Side-chain changes in a minibinder against 4 protein

A methionine in a loop of the target, 4 protein, marks this binding site, with aromatic rings from the binder gathered around it. A lysine sits next to it, and nearby strands present hydrophobic side chains and a glutamate.

Target sequence, which may be one domain of the protein: MYVKKAVNQLILKYNTTCPFLLAKQLHIEIEFVNLGRKMLGFYTKNRRVPIITINESVDYMQQTFICAHELGHHELHPNINTPFLTKNTFYSIDKYEIEAHTFAIELLFANKKIITASDLEVYGIPKQIALLRKYG

Starting minibinder, 90 residues: HMTKTERLALIFSLFVNYFLGSIEDARQESKGYPKDRHEFVLRKADEYEKTLYEYVAEFKAAKTYKEKNKAWIKATDLYADATADFNAAR

The binder meets the target with helix 1, which lies mainly against the strands, and helix 3, which lies mainly against the loops. Every structure here is a prediction, and every outcome is inferred from those predictions rather than measured. Each variant is made from the incumbent, the best design so far, and compared with it. Its mutations are carried forward only if it becomes the new incumbent.

1. What happens when Asp77→Tyr and Asp81→Glu are made together in helix 3? The pair is predicted to be strongly deleterious. In the incumbent, Asp81 forms a salt bridge with target Lys38, while Asp77 only grazes target Arg37 and Lys38. The variant cannot be placed reliably on the target. A bulky ring or a longer acid may fit this basic loop poorly, but their effects cannot be separated.

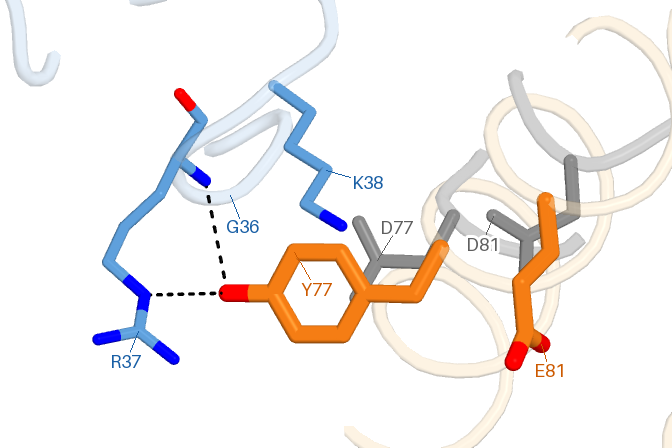
Asp77→Tyr and Asp81→Glu, with old side chains in gray, new ones in orange, and target Gly36, Arg37 and Lys38 in blue. Throughout, dashed lines are the polar contacts of just the one model drawn; the discussion ignores those that don't recur across predictions.

2. How does Ala80→Arg, in helix 3, fare? It scores far below the incumbent. Ala80 rests against target Lys38, and with arginine there is no dependable bound arrangement. The long, positive side chain probably crowds this spot and may also repel the lysine.

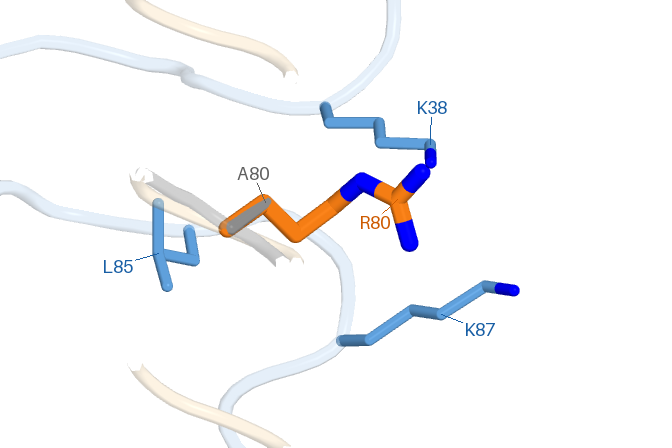
Ala80→Arg laid onto the incumbent's pose, with target Lys38, Leu85 and Lys87.

3. What does Ser13→Arg do in helix 1? It is predicted to be neutral, and the incumbent stays. Neither serine nor arginine keeps a consistent contact with the target, which probably explains why the added size and charge matter so little.

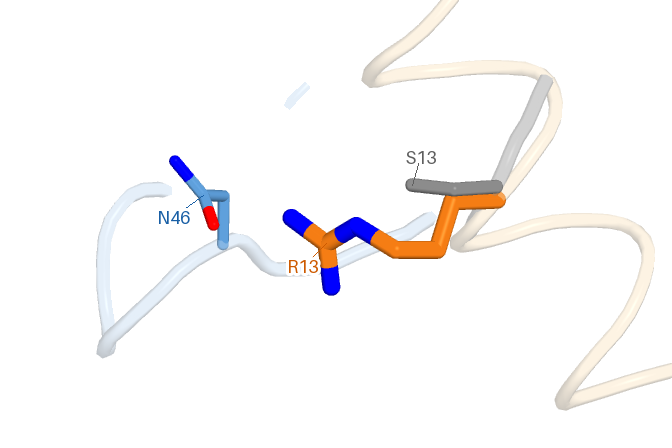
Ser13→Arg, shown with target Asn46.

4. What comes of pairing Arg7→Pro with Leu14→Met in helix 1? The modelled interface deteriorates sharply. Arg7 lies against target Glu31 and forms a salt bridge with it, whereas proline hardly reaches it. Met14 keeps leucine's contacts with target Thr44 and Asn46 and adds Ile51, while binder Ile73 loses target Leu35. The missing charge pair and proline's strain on a helix are plausible causes, though methionine may contribute.

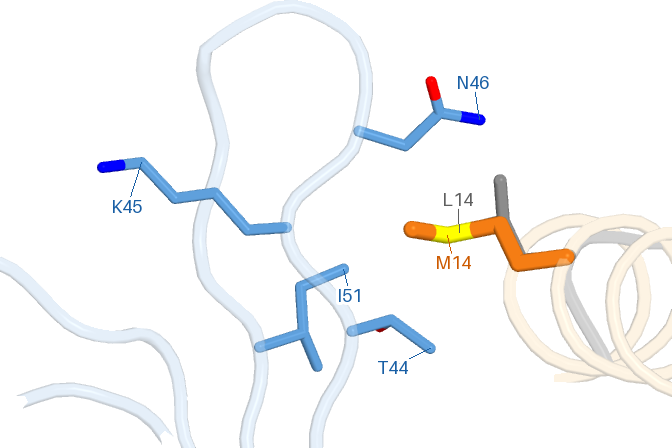
Leu14→Met, with target Thr44, Lys45, Asn46 and Ile51.

5. How does the design respond to Tyr18→Asp in helix 1 with Asp77→Ile in helix 3? Predicted affinity is much lower. Tyr18 sits against target Asn81 and Pro83 and hydrogen-bonds to the Asn81 backbone, while binder Asp77 skims the basic loop. No reliable complex emerges for the variant. Aspartate probably lacks the reach and surface to replace the ring, but the isoleucine could also be responsible.

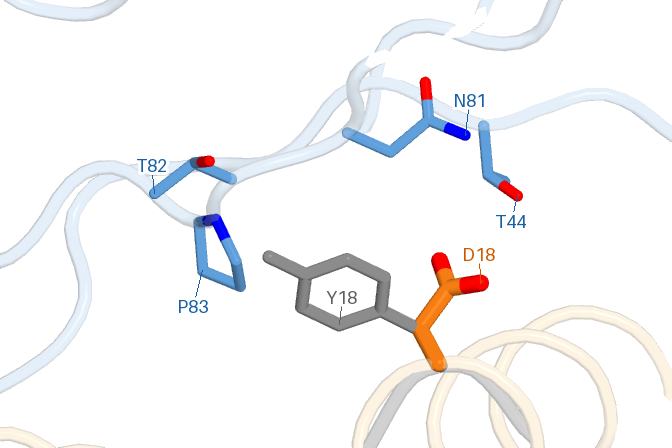
Tyr18→Asp laid onto the incumbent's pose, with target Thr44, Asn81, Thr82 and Pro83.

6. What is the effect of Asp77→Pro alone? The variant scores far below the incumbent. Asp77 touches target Arg37 and Lys38 only lightly, so its contacts hardly explain why the binder's placement becomes uncertain. More likely, proline distorts helix 3, since it cannot donate a backbone hydrogen bond.

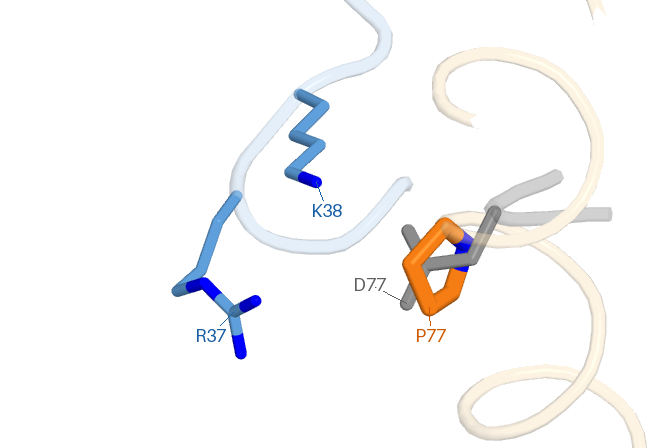
Asp77→Pro, with target Arg37 and Lys38.

7. Where do Phe15→Tyr in helix 1 and Asn69→His in helix 3 leave the design? Together they are predicted to be highly deleterious. Phe15 nestles against target Met39 and Phe42, and binder Asn69 hydrogen-bonds to the backbone of target Asn34. The variant has no trustworthy pose. A hydroxyl may be costly in that hydrophobic patch, or histidine may miss the backbone bond.

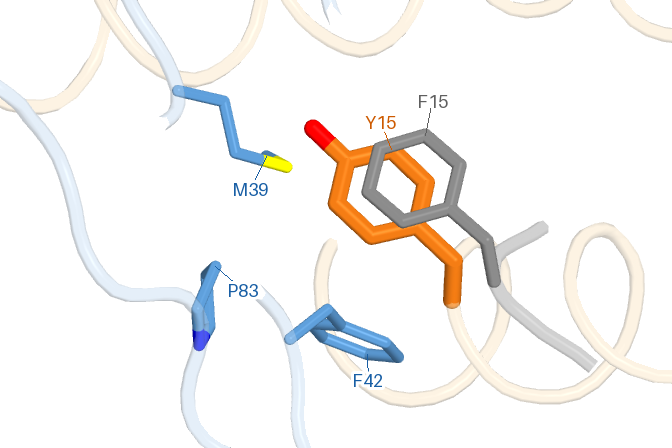
Phe15→Tyr, with target Met39, Phe42 and Pro83.

8. What about the neighbouring helix 1 mutations Arg7→Glu and Leu8→Ser? Predicted affinity is far lower. The original residues supply the salt bridge to target Glu31 and a hydrophobic contact with target Val33, and the variant finds no clear position. Setting an acid opposite an acid is a likely cost, while serine's share is unknown.

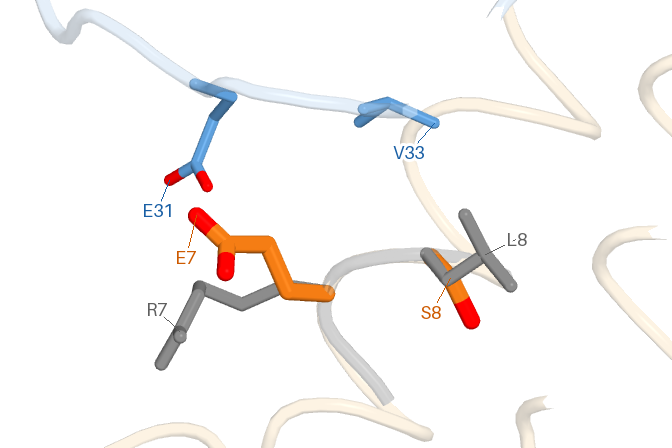
Arg7→Glu and Leu8→Ser laid onto the incumbent's pose, with target Glu31 and Val33.

9. How does Leu14→Phe, in helix 1, compare with the incumbent? It scores far below. Leucine fits against target Thr44 and Asn46, but phenylalanine yields no convincing complex. Both are hydrophobic, so the ring's size or rigid shape is the probable difficulty on this strand.

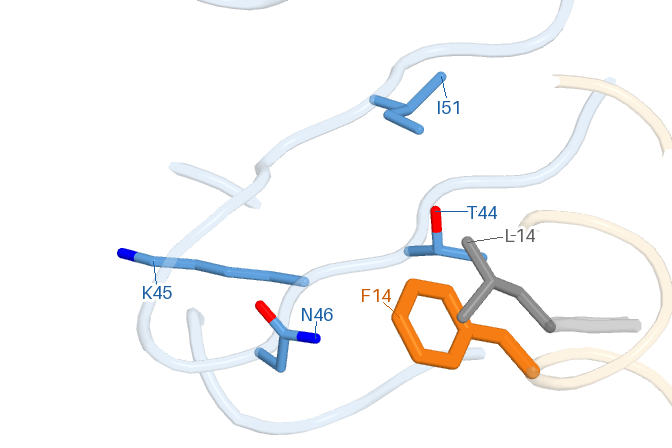
Leu14→Phe, with target Thr44, Lys45, Asn46 and Ile51.

10. What follows from Ile11→Ala in helix 1? The modelled interface deteriorates severely. Ile11 covers target Glu31 and Phe42, and with alanine the binder cannot be positioned with confidence. A methyl group presumably leaves too much of that space unfilled.

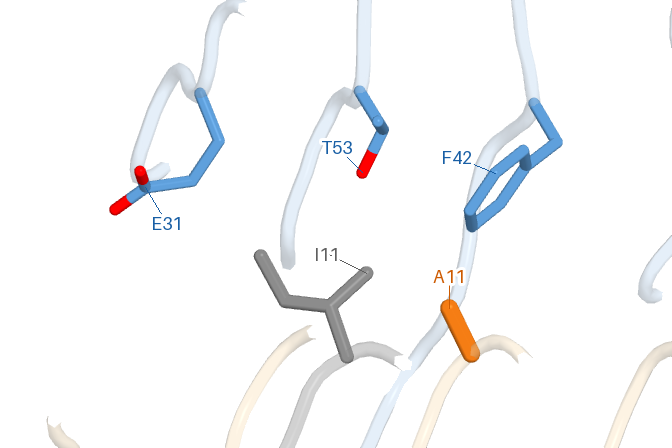
Ile11→Ala, with target Glu31, Phe42 and Thr53.

11. What does Ala80→Asp do in helix 3? It is predicted to be strongly deleterious. An acid might seem suited to replace alanine beside target Lys38, yet no reliable pose results. Since arginine also fares badly here, limited room is a better explanation than the sign of the charge.

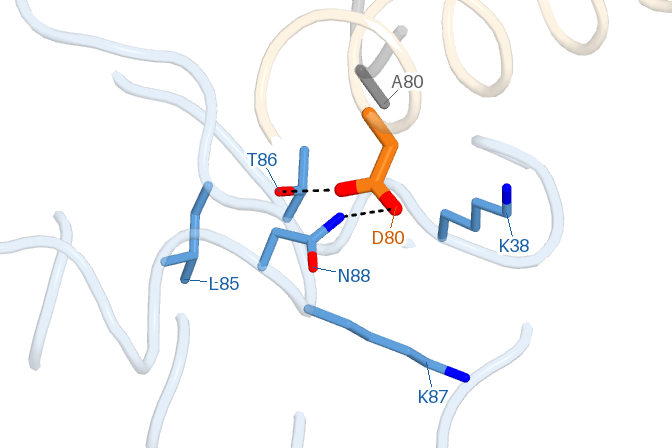
Ala80→Asp, with target Lys38, Leu85, Thr86, Lys87 and Asn88.

12. How do Phe15→Asp in helix 1 and Ala80→Leu in helix 3 fare together? Predicted affinity is much lower. Aspartate puts a charge where the ring meets target Met39 and Phe42, and leucine adds bulk beside target Lys38. Either could account for the variant's poorly defined placement, so it says little about leucine alone.

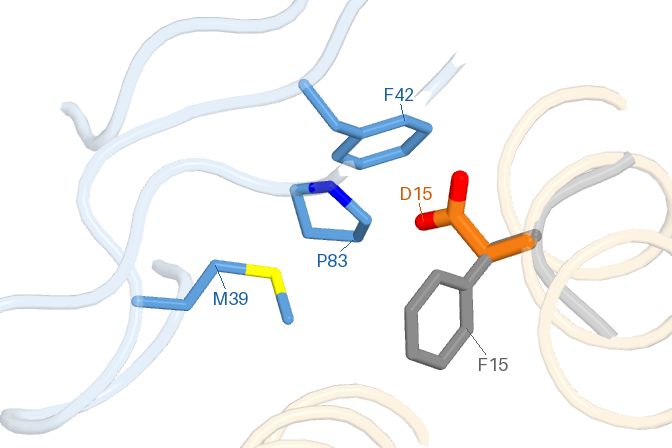
Phe15→Asp laid onto the incumbent's pose, with target Met39, Phe42 and Pro83.

13. What changes with Tyr79→Leu in helix 3? The modelled interface deteriorates greatly. Tyrosine spans target Met39, Pro83 and Leu85, whereas leucine no longer reaches Leu85. Elsewhere, binder Leu8 loses target Val33, binder Phe15 loses target Met39, and the hydrogen bond to the target's Asn34 backbone passes from binder Asn69 to Trp72. These scattered changes suggest that the ring helps seat both helices.

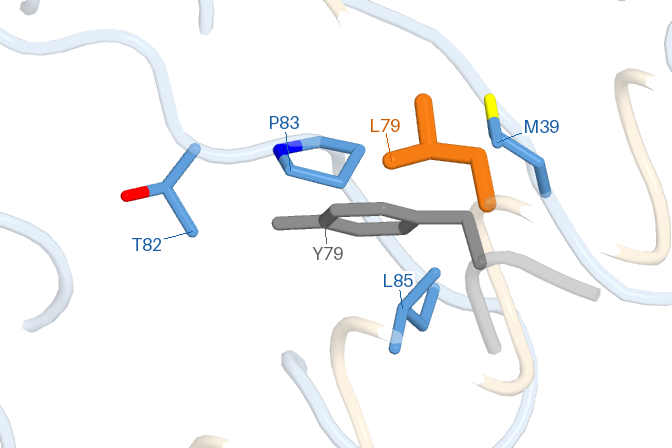
Tyr79→Leu, with target Met39, Thr82, Pro83 and Leu85.

14. What does Arg7→Glu do on its own? It scores far below the incumbent. The salt-bridge partner of target Glu31 becomes a like charge that probably repels it, and the bound arrangement is left uncertain. This reversal is enough for a large loss even with binder Leu8 intact.

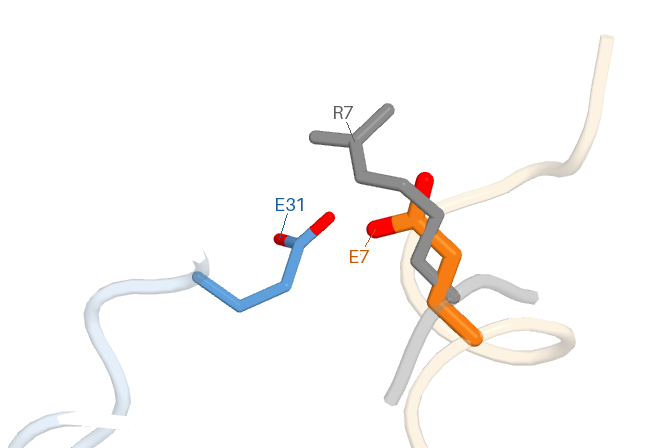
Arg7→Glu, shown with target Glu31.

15. And Arg7→Ala, at the same position? Predicted affinity is again far lower. The binder still has a pose, but alanine only brushes target Glu31, and binder Ile73 loses target Leu35. Alanine is uncharged and suits helices, so the loss of arginine's salt bridge and packing is the likely cost common to all the replacements here.

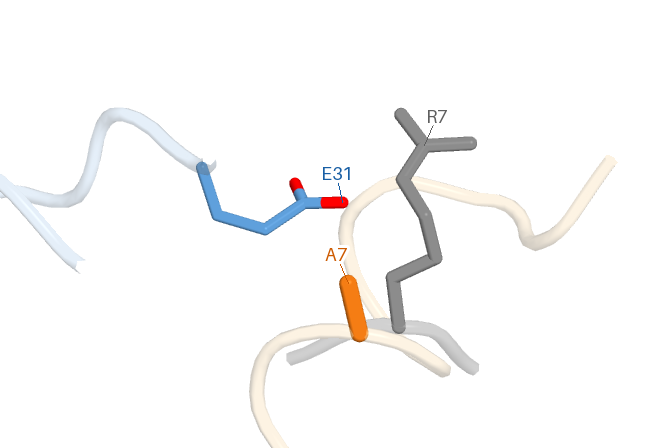
Arg7→Ala, shown with target Glu31.

16. How does the design take Tyr79→Trp in helix 3? The mutation is predicted to be highly deleterious. Tyrosine's fit across target Met39, Pro83 and Leu85 gives way to an unreliable pose. Taken with the leucine result, this suggests a space matched to tyrosine's shape, where neither hydrophobicity nor aromaticity is sufficient.

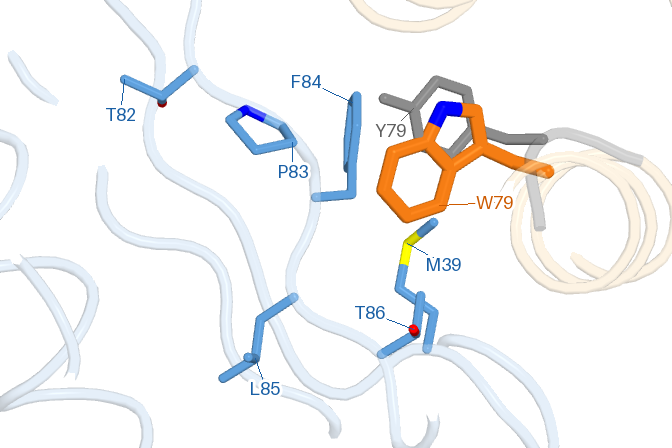
Tyr79→Trp, with target Met39 and residues Thr82 through Thr86.

17. What results from Trp72→Tyr with Tyr79→Lys, both in helix 3? The variant scores far below the incumbent. Trp72 lies across target Val33, Leu35 and Phe42, while binder Tyr79 bridges the target's Met39 and Pro83 loops. No credible complex is predicted with the replacements. A smaller ring and a charge among nonpolar residues could each weaken the packing, but neither is tested alone.

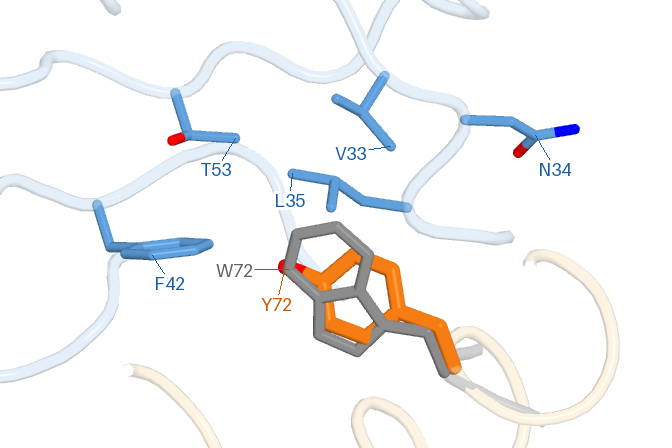
Trp72→Tyr, with target Val33, Asn34, Leu35, Phe42 and Thr53.

18. What is the effect of Leu8→Val in helix 1? The modelled interface improves, and this variant becomes the incumbent. Valine only grazes target Val33, which leucine rests against, and binder Ile73 loses target Leu35. However, binder Lys4 gains a salt bridge with target Glu31 and a hydrogen bond to the backbone of target Phe32. The shorter side chain may let this end of the helix settle where the lysine can reach the strand.

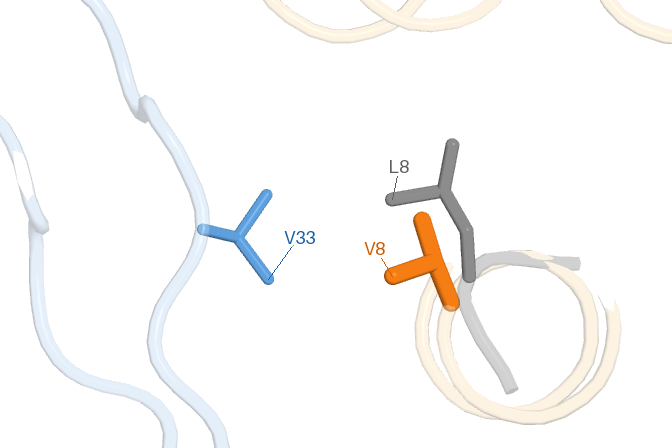
Leu8→Val, shown with target Val33.

19. With Val8 in place, what do Leu10→Thr in helix 1 and Thr76→Ala in helix 3 do? Predicted affinity is higher, and both are carried forward. Thr10 keeps leucine's contact with target Asn46. Ala76 still meets target Met39 but gives up threonine's hydrogen bond to the backbone of target Leu35. Binder Ile73 regains Leu35, binder Tyr18 now touches and hydrogen-bonds to target Thr82, and binder Ile11 loses a contact with target Thr53. Smaller side chains may allow a closer fit, though neither mutation can be credited alone.

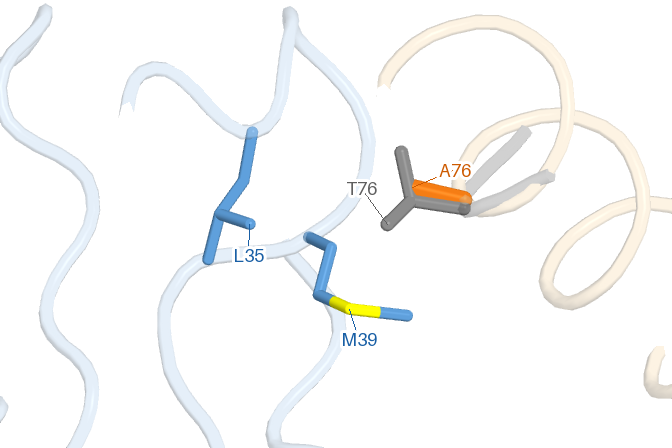
Thr76→Ala, with target Leu35 and Met39.

The best design overall carries Leu8→Val, Leu10→Thr and Thr76→Ala. It scores far above the starting design, and its interface is predicted with confidence.

Final sequence: HMTKTERVATIFSLFVNYFLGSIEDARQESKGYPKDRHEFVLRKADEYEKTLYEYVAEFKAAKTYKEKNKAWIKAADLYADATADFNAAR

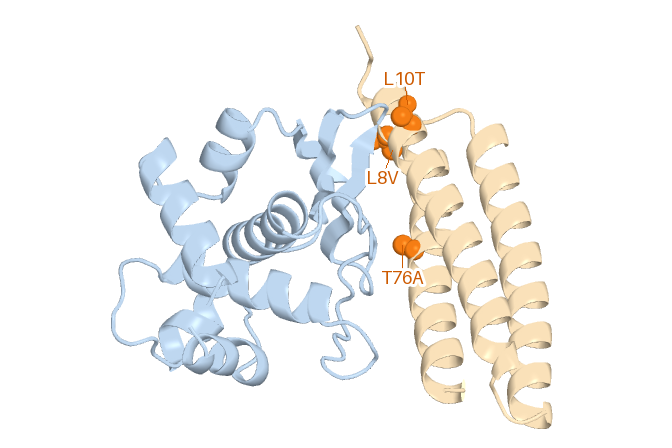
The whole final complex, with the target in pale blue, the binder in pale orange, and the side chains that differ from the start as orange spheres.

Along helix 1, the predictions favor positive side chains facing target Glu31, supplied by Lys4 and Arg7. Hydrophobic residues follow: in the final design, Ile11 lies against target Glu31 and Ile51, Leu14 against target Thr44 and Asn46, and Phe15 against target Met39 and Phe42. Binder Tyr18 adds a ring and a hydrogen bond at the target loop from Asn81 to Pro83.

Along helix 3, they favor Trp72 on target Val33 and Leu35, Tyr79 across target Met39, Pro83 and Leu85, and a small Ala80 against target Lys38 and Leu85. Binder Asp77 and Asp81 sit by that lysine, and Asn69 bonds to the backbone of target Asn34. Single mutations support the choices at binder positions 7, 11, 14, 79 and 80, whereas those at 15, 18, 69, 72 and 81 rest on contacts and paired mutations.

The predictions also favor modest trimming, with valine at binder position 8 and the combination of Thr10 and Ala76. They argue against removing or reversing the charge at 7, shrinking Ile11 to alanine, putting phenylalanine at 14, enlarging Ala80, exchanging Tyr79 for a smaller or larger hydrophobic residue, and placing proline in the contacting helices.